A minibinder for a Nocardioides molybdopterin-dependent oxidoreductase

The target was a molybdopterin-dependent oxidoreductase from an unclassified Nocardioides, possibly just one domain of it: MWSDRFGHPASDTWRLLVSGDGVVGDRVHALADLQAFTTHTCGRWTGVPVRTLLAHAGLRPGASRVVAVGVDELGRVRLPLSLAGALEALVAWELDGRPLPSDDGYPARLVVPGRTALTRLRELQVTAAASTPDGTPGPPALAGSVRPA

The starting design was a 93-residue minibinder: MKSKKEKELEEFLEINIELLISILVDDFGIPPEEAAKGMAKTFYNKEKLEKYIKKQIKKAKFSKKKAKLLNEIFSTQFSSFYKYLKELEEEEE

Backbone model:
Amino acid sequence: MWSDRFGHPASDTWRLLVSGDGVVGDRVHALADLQAFTTHTCGRWTGVPVRTLLAHAGLRPGASRVVAVGVDELGRVRLPLSLAGALEALVAWELDGRPLPSDDGYPARLVVPGRTALTRLRELQVTAAASTPDGTPGPPALAGSVRPA
Amino acid sequence: MKSKKEKELEEFLEINIELLISILVDDFGIPPEEAAKGMAKTFYNKEKLEKYIKKQIKKAKFSKKKAKLLNEIFSTQFSSFYKYLKELEEEEE
């Protein structure tokens, strides 16, 4: 297991939580747990489809949204997705066959086709469509724009 | 005119079946038409689904760890579906 230059073995302590009232039960995955699933490559990215993780947690009737929660240089970031959009997403831990760079979402990120990805993914919150806006972020400026707060 | 629960069931069935077919194609390498047929024959009966999945895992010769994980995925997802169907039957009594 490798460490980044900040002296923290991030992959050893990193966890992905799959939760919410849209799944039968919460699931917590270490990086090694994610790597036990069948992996997929989408372009340059390698990881596990979100749809596989949702099926593992047991997708419930009425589930309609997934809020992805990650961490960037400015803090926690939330990306609301429709369920349909989330089912096409990938949780990726490799770029071009190598671990993600520290500044590019290490140890794992969310990749959503045609949209800005979330770095350092921490949660997938599966919810019913009770109140949340549809969450239609604009297209990324190219290589995944960095933005302000 | 469909009730809220009937619409919810139809949406869940569509999503559930498509999701599990995708896993059969992606993880087992089963051709999409064959996966769809296998799912169509088994989705209505939990025992048949479990038997079908165990057969596919054995044919694919997955490692013990991978086989356990795949069984968990299918069992969890279809238990959610069958639990929902049972709850609907009890409400209609």
């Amino acid at each position: 297991m490798w460490s980044d230059r900040f002296g923290h073995p991030a992959s050893d302590t990193w966890r992905l939580l799959v939760s919410g009232d849209g799944v039968v039960g919460d699931r917590v995955h270490a990086l090694a747990d994610l790597q036990a699933f069948t992996t997929h490559t989408c372009g340059r990215w390698t990881g596990v489809p979100v749809r596989t993780l949702l099926a593992h947690a047991g997708l419930r009737p009425g589930a309609s949204r997934v809020v992805a929660v990650g961490v960037d240089e400015l803090g926690r970031v939330r990306l609301p997705l429709s369920l349909a959009g989330a089912l096409e997403a990938l949780v990726a831990w490799e770029l071009d066959g190598r671990p993600l760079p520290s500044d590019d979402g290490y140890p794992a990120r969310l990749v959503v086709p045609g949209r800005t990805a979330l770095t350092r993914l921490r949660e997938l919150q599966v919810t019913a469509a009770a109140s949340t806006p549809d969450g239609t972020p604009g297209p990324p400026a190219l290589a995944g724009s960095v933005r302000p707060a | 005119m469909k009730s809220k629960k009937e619409k919810e069931l139809e949406e869940f069935l569509e999503i559930n079946i498509e999701l599990l077919i995708s896993i059969l194609v992606d993880d087992f390498g089963i051709p999409p038409e064959e996966a769809a047929k296998g799912m169509a024959k088994t989705f209505y009966n939990k025992e048949k689904l479990e038997k079908y999945i165990k057969k596919q895992i054995k044919k694919a010769k997955f490692s013990k760890k991978k086989a356990k994980l795949l069984n968990e995925i299918f069992s969890t997802q279809f238990s959610s579906f069958y639990k929902y169907l049972k709850e609907l039957e009890e409400e209609e009594e």

The site comprised helical stretches around target A36, A55 and L83, a strand bearing H40, and loops carrying F37, T38 and L59 through G62. The binder faced it with helices 1 and 4. All structures and outcomes here were predicted by computer, and none came from an experiment. Each variant was built on the best design so far, the incumbent, and compared with it.

The first substitution was K5R, in helix 1, where the lysine had no steady contact with the target. The variant was predicted to bind more tightly and became the incumbent. R5 only grazed target P61, but binder L9 settled against that proline, and the hydrogen bond from binder Q77 moved from the backbone of target L59 to that of A55. The benefit may have been indirect.

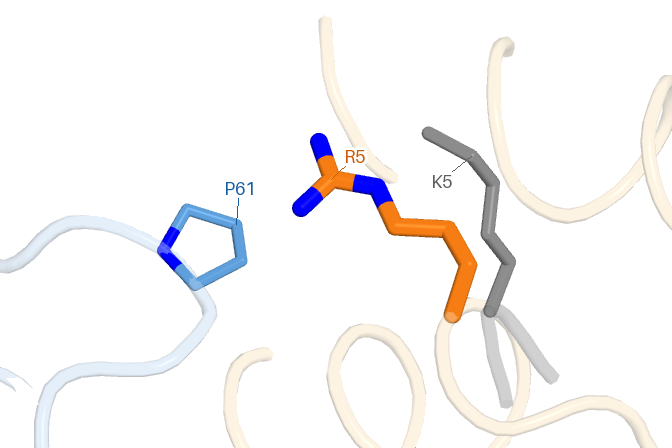
K5R is shown near target P61, with the old side chain in gray, the new one in orange and target residues in blue. These views use one predicted model apiece and draw its polar contacts as dashes; the text follows the consensus of the predictions, so the two can differ.

Next came L19F, S22A and E72A. The leucine had rested against target R51 and L59, while the serine brushed target R51 and the glutamate target H56. Computed binding went down sharply, and the variant was dropped. No reliable pose emerged. A phenyl ring may have been too bulky at 19, though the three changes could not be separated.

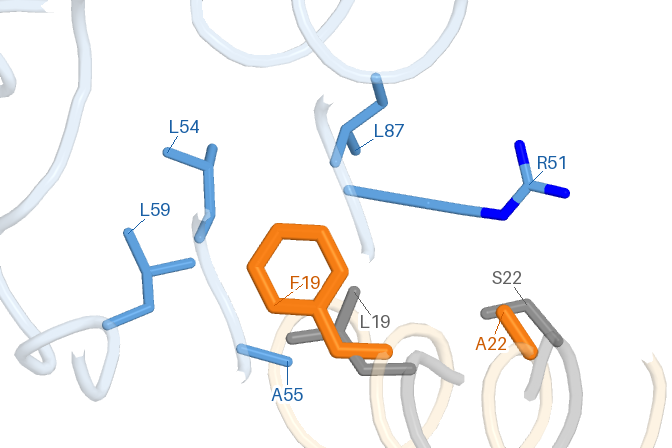
L19F and S22A are shown with target R51, L54, A55, L59 and L87.

E8D, L69Y and E72W replaced residues that met target G62, target A36 and F37, and, faintly, target H56, respectively. This variant was far inferior by the score and was set aside. It could not be placed with confidence, perhaps because two large rings crowded helix 4 against the target.

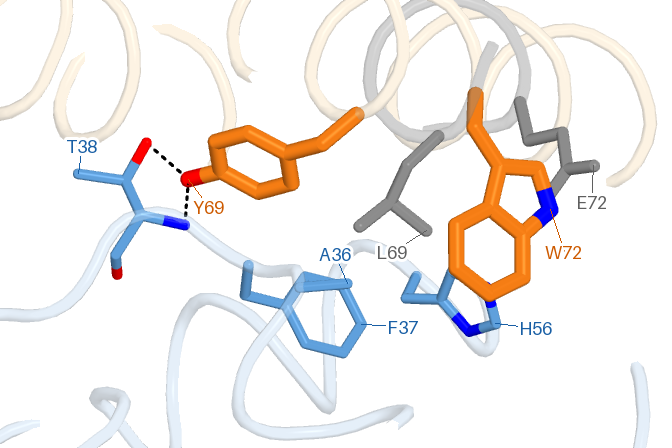
L69Y and E72W are shown with target A36, F37, T38 and H56.

E72K and S80V altered two helix 4 residues in light contact with target H56 and L59, respectively. The modelled interface deteriorated, so the incumbent stayed. K72 found no steady partner, and V80 leaned on target V24, a new nonpolar contact that did not make the pair worthwhile.

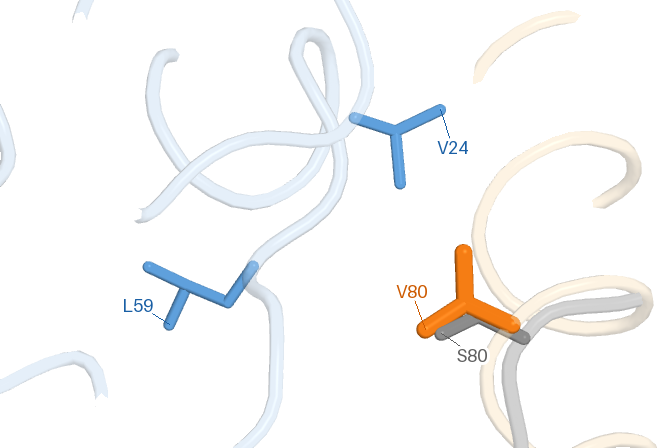
S80V is shown with target V24 and L59.

Then came F12M, S22D and Q77D. The phenylalanine had covered target L59, R60 and P61, the serine had skimmed target R51, and the glutamine had hydrogen-bonded to the backbone of target A55. Binding was predicted to be much weaker, and the set was discarded. There was no trustworthy pose to inspect, but methionine lacks the broad aromatic face, and a charged aspartate cannot donate a hydrogen bond as glutamine does.

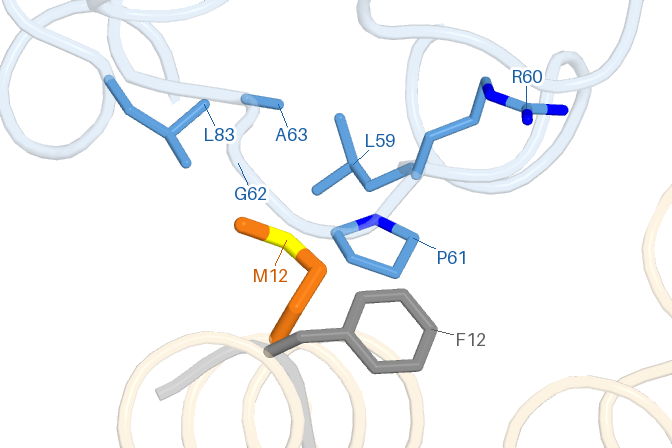
F12M is shown with target L59, R60, P61, G62, A63 and L83.

E72K was also tried alone, again replacing the glutamate at the edge of target H56. It was predicted to destabilize the complex and was not kept. The lysine lay near target R27, suggesting repulsion between positive charges, and the bond from binder Q77 returned to the backbone of target L59.

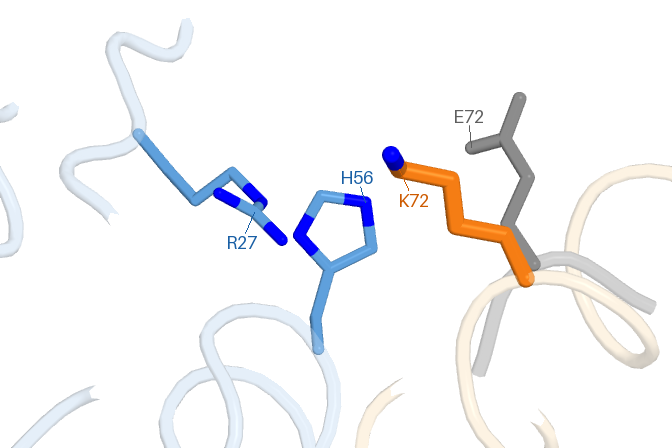
E72K is shown with target R27 and H56.

Another variant combined E8Q, I15Q and Y84R. The glutamate had lain against target G62, the isoleucine had loosely met target L59, L83 and L87, and the tyrosine had rested on target P61. Computed binding fell steeply, leaving the incumbent in place. The pose was too uncertain to read, although a polar amide among leucines was one plausible cost.

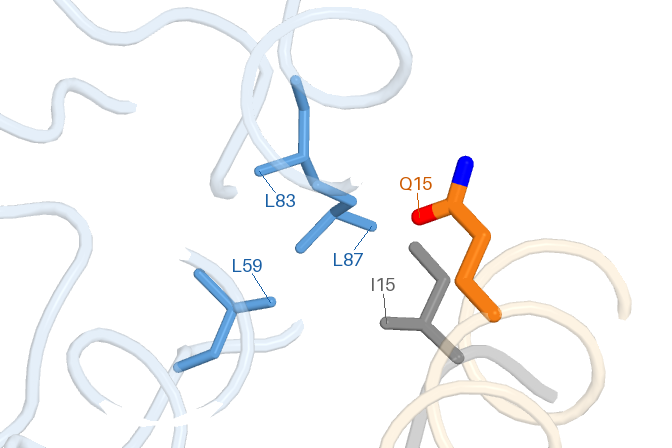
I15Q is shown with target L59, L83 and L87.

L19R changed only the leucine lying against target R51 and L59. The variant was predicted to bind far more weakly and was abandoned. It yielded no dependable pose, but here the loss belonged to one substitution. Arginine probably brought too much length and an unwelcome charge into a largely nonpolar spot beside target R51.

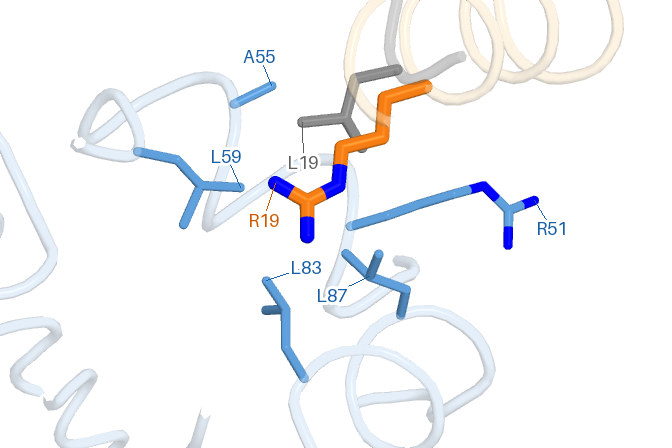
L19R, laid onto the earlier design's pose, is shown with target R51, A55, L59, L83 and L87.

L70Y, N71S and E72K changed consecutive residues of helix 4, of which only the glutamate had reached the target, lightly, at H56. The modelled interface improved, and all three were carried forward. Y70 lay against target F37 and hydrogen-bonded to the backbone of target T38. S71 made no steady contact, while K72 met target H56 but remained near R27. Since E72K alone had been unfavorable, the tyrosine was the likeliest source of the gain, though it was never isolated.

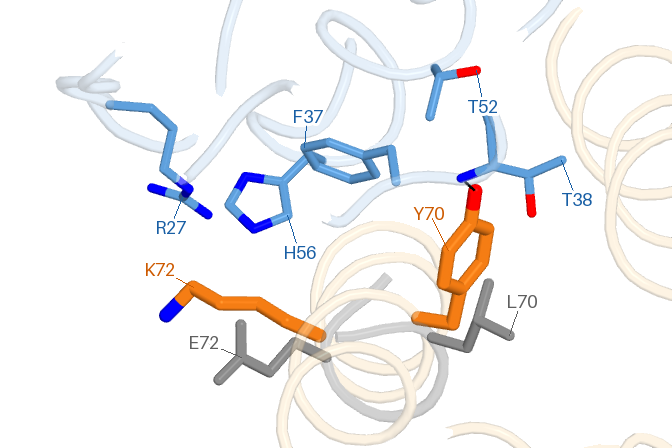
L70Y and E72K are shown with target R27, F37, T38, T52 and H56.

The next set was I15L, K65R and Y84A. The isoleucine had grazed target L83 and L87, the lysine had touched target A36 and formed a salt bridge with D33, and the tyrosine had covered target P61. Computed binding went up, giving a new incumbent. R65 kept the salt bridge and spread across target A32, D33 and A36, as its broad guanidinium group might allow. L15 stayed in light contact with the target's leucines, and A84 scarcely reached P61, so a ring at 84 appeared dispensable. Binder Q77 also gained contact with target G58 and a bond to the L59 backbone.

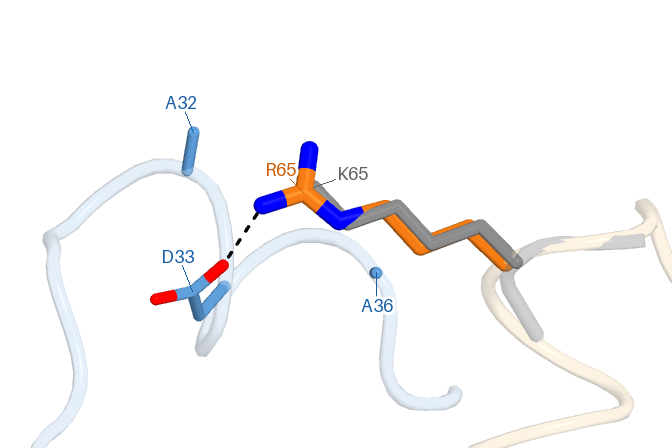
K65R is shown with target A32, D33 and A36.

F12E and S80Y replaced the ring over target L59, R60 and P61 and a serine bonded to the backbone of target L59. The pair was predicted to destabilize the complex greatly and was rejected. E12 shifted toward target P61 and G62, bonding to the G62 backbone, while Y80 met target R60 and P61. Binder L9 lost its contact with the proline. The new contacts apparently could not replace the original nonpolar cover and serine bond.

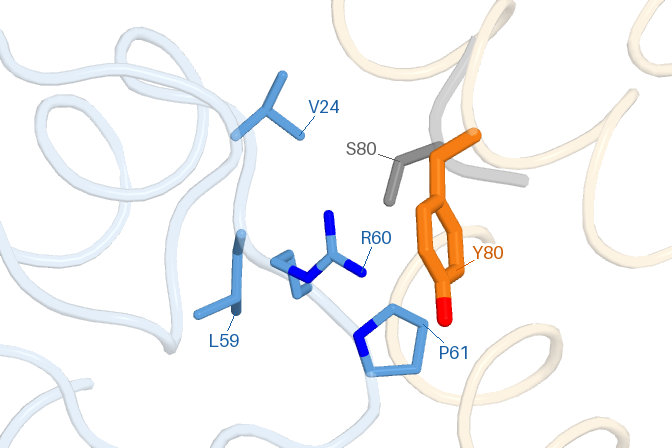
S80Y is shown with target V24, L59, R60 and P61.

D27A removed a helix 1 carboxylate from a residue that hydrogen-bonded to target H40 and, through backbone, to T38. By the score it was inferior, and the aspartate stayed. Alanine still touched target T38, but both bonds were gone, which suggested that this spot needed polar pairing as well as contact.

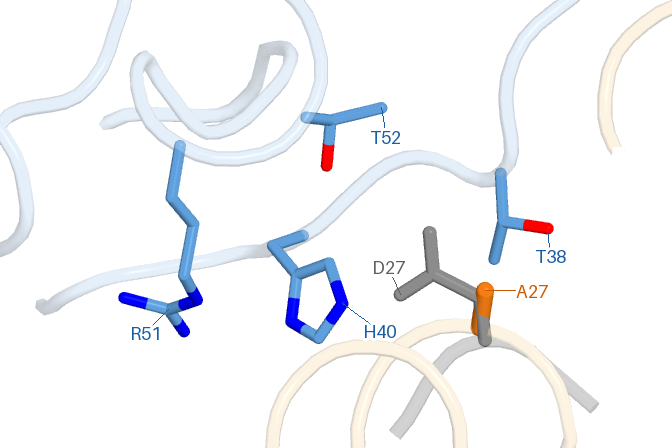
D27A is shown with target T38, H40, R51 and T52.

K4Q and K66Q exchanged one lysine that brushed target S131 and another that hydrogen-bonded to target T38. Predicted binding weakened, and neither was retained. Q4 had no steady partner, and Q66 only skimmed target A36, F37 and T38. Binder Y70 gained a bond to target T38, while binder D27 lost its backbone bond there. That disturbance may have contributed.

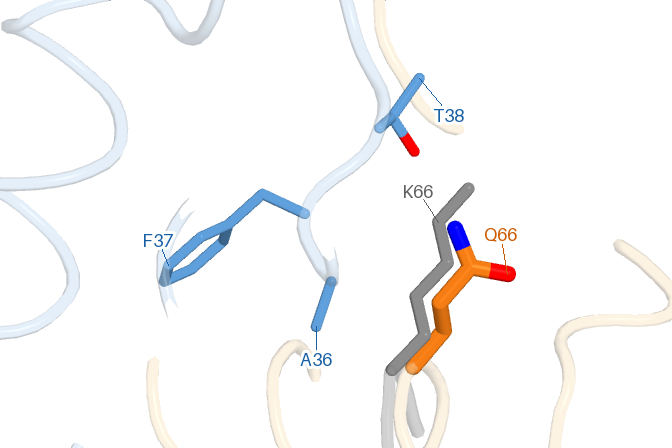
K66Q is shown with target A36, F37 and T38.

E8L, F12I and L69M followed. The glutamate had grazed target G62, the phenylalanine had spanned target L59 through P61, and the leucine had met target A36, F37 and H56. The modelled interface deteriorated, and the incumbent stood. L8 made no steady contact, I12 reached only target P61, and M69 lay against target D33 and F37. Reduced coverage of the loop was a plausible cause, hinting that hydrophobicity alone was insufficient at 12.

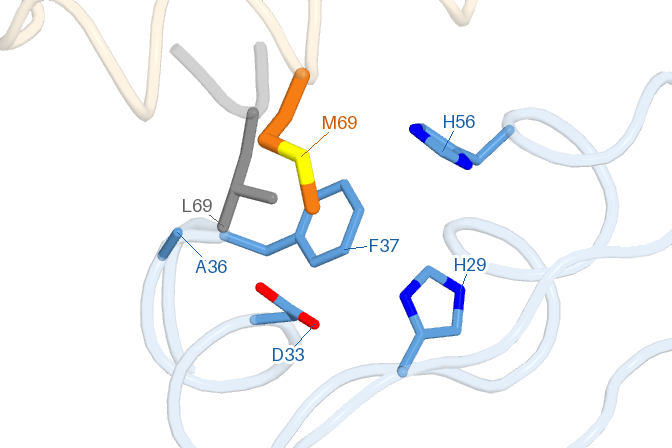
L69M is shown with target H29, D33, A36, F37 and H56.

L19Y and I73M changed a leucine against target R51 and A55 and an isoleucine against target A55 and H56. Computed binding dropped a long way, and the pair was discarded. The binder shifted, with Y19 retaining only target A55 and M73 only target H56. As with phenylalanine and arginine, a larger residue at 19 may not have fitted, although the methionine could have shared the blame.

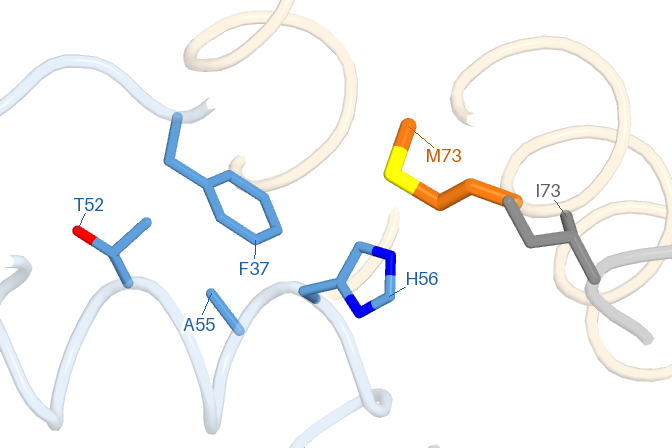
I73M is shown with target F37, T52, A55 and H56.

L69A and K72E replaced the leucine on target A36, F37 and H56 and the lysine on target H56, near R27. The variant was about level by the score, so the incumbent remained. A69 kept only target F37, while E72 hydrogen-bonded to target H56 and removed the like-charge pairing. Lost packing and better electrostatics may have cancelled.

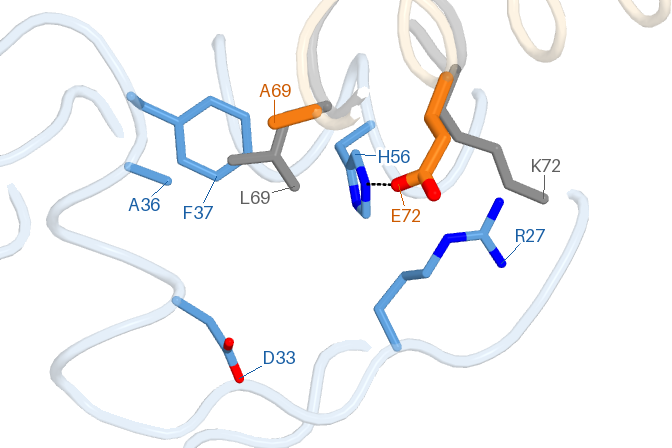
L69A and K72E are shown with target R27, D33, A36, F37 and H56.

K66A and I73L replaced the lysine bonded to target T38 and the isoleucine on target A55 and H56. Together they were predicted to stabilize the complex, and both were adopted. A66 sat against target A36, binder Y70 gained a bond to target T38, and L73 reached target T52 as well as A55 and H56. Leucine's different branching may have suited that helix better, though neither change was tested alone. The lysine's bond was evidently not essential.

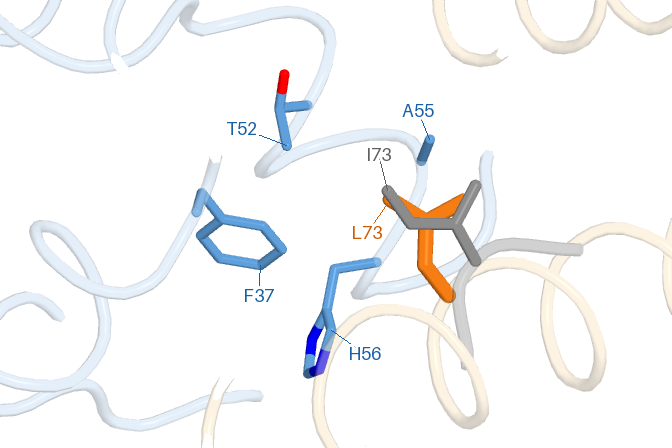
I73L is shown with target F37, T52, A55 and H56.

That variant was the best overall, with a confidently modelled interface and far tighter predicted binding than the start. It carried K5R, I15L, K65R, K66A, L70Y, N71S, E72K, I73L and Y84A: MKSKREKELEEFLELNIELLISILVDDFGIPPEEAAKGMAKTFYNKEKLEKYIKKQIKKAKFSKRAAKLYSKLFSTQFSSFYKALKELEEEEE

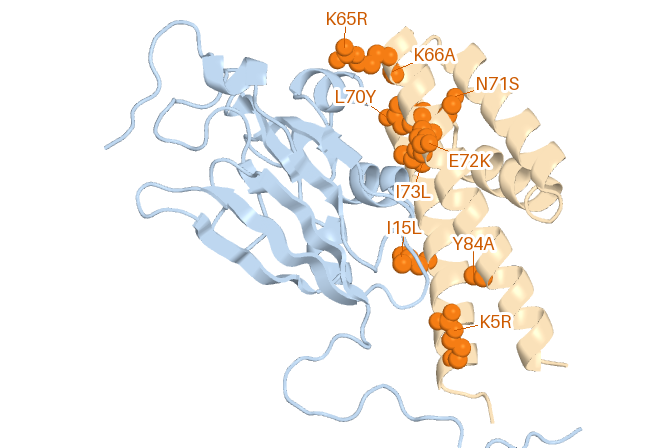
The final complex is shown with the target in pale blue, the binder in pale orange and the side chains that differ from the start as orange spheres.

For this target, the predictions favored a nonpolar center with polar partners around it. On helix 1, that meant phenylalanine at 12 over target L59 through P61, an aliphatic residue at 15 near target L87, and leucine at 19 against target R51 and A55. Binder D26, never varied, formed a salt bridge with target R51, and binder D27 bonded to target T38 and H40.

On helix 4, the favored combination had arginine at 65 for target D33, alanine at 66, leucines at 69 and 73 flanking target H56, and tyrosine at 70 for target F37 and T38. Binder Q77 and S80 supplied hydrogen bonds to the backbone of target L59. Most of these preferences came from grouped substitutions and remained inferences.

The predictions argued most directly against arginine at 19 and alanine at 27. They also discouraged aromatic rings at 19, replacing the ring at 12, and losing the polar side chain at 80. Lysine at 72, near target R27, survived in the final design but was unfavorable on its own, a reminder that a retained substitution need not have helped.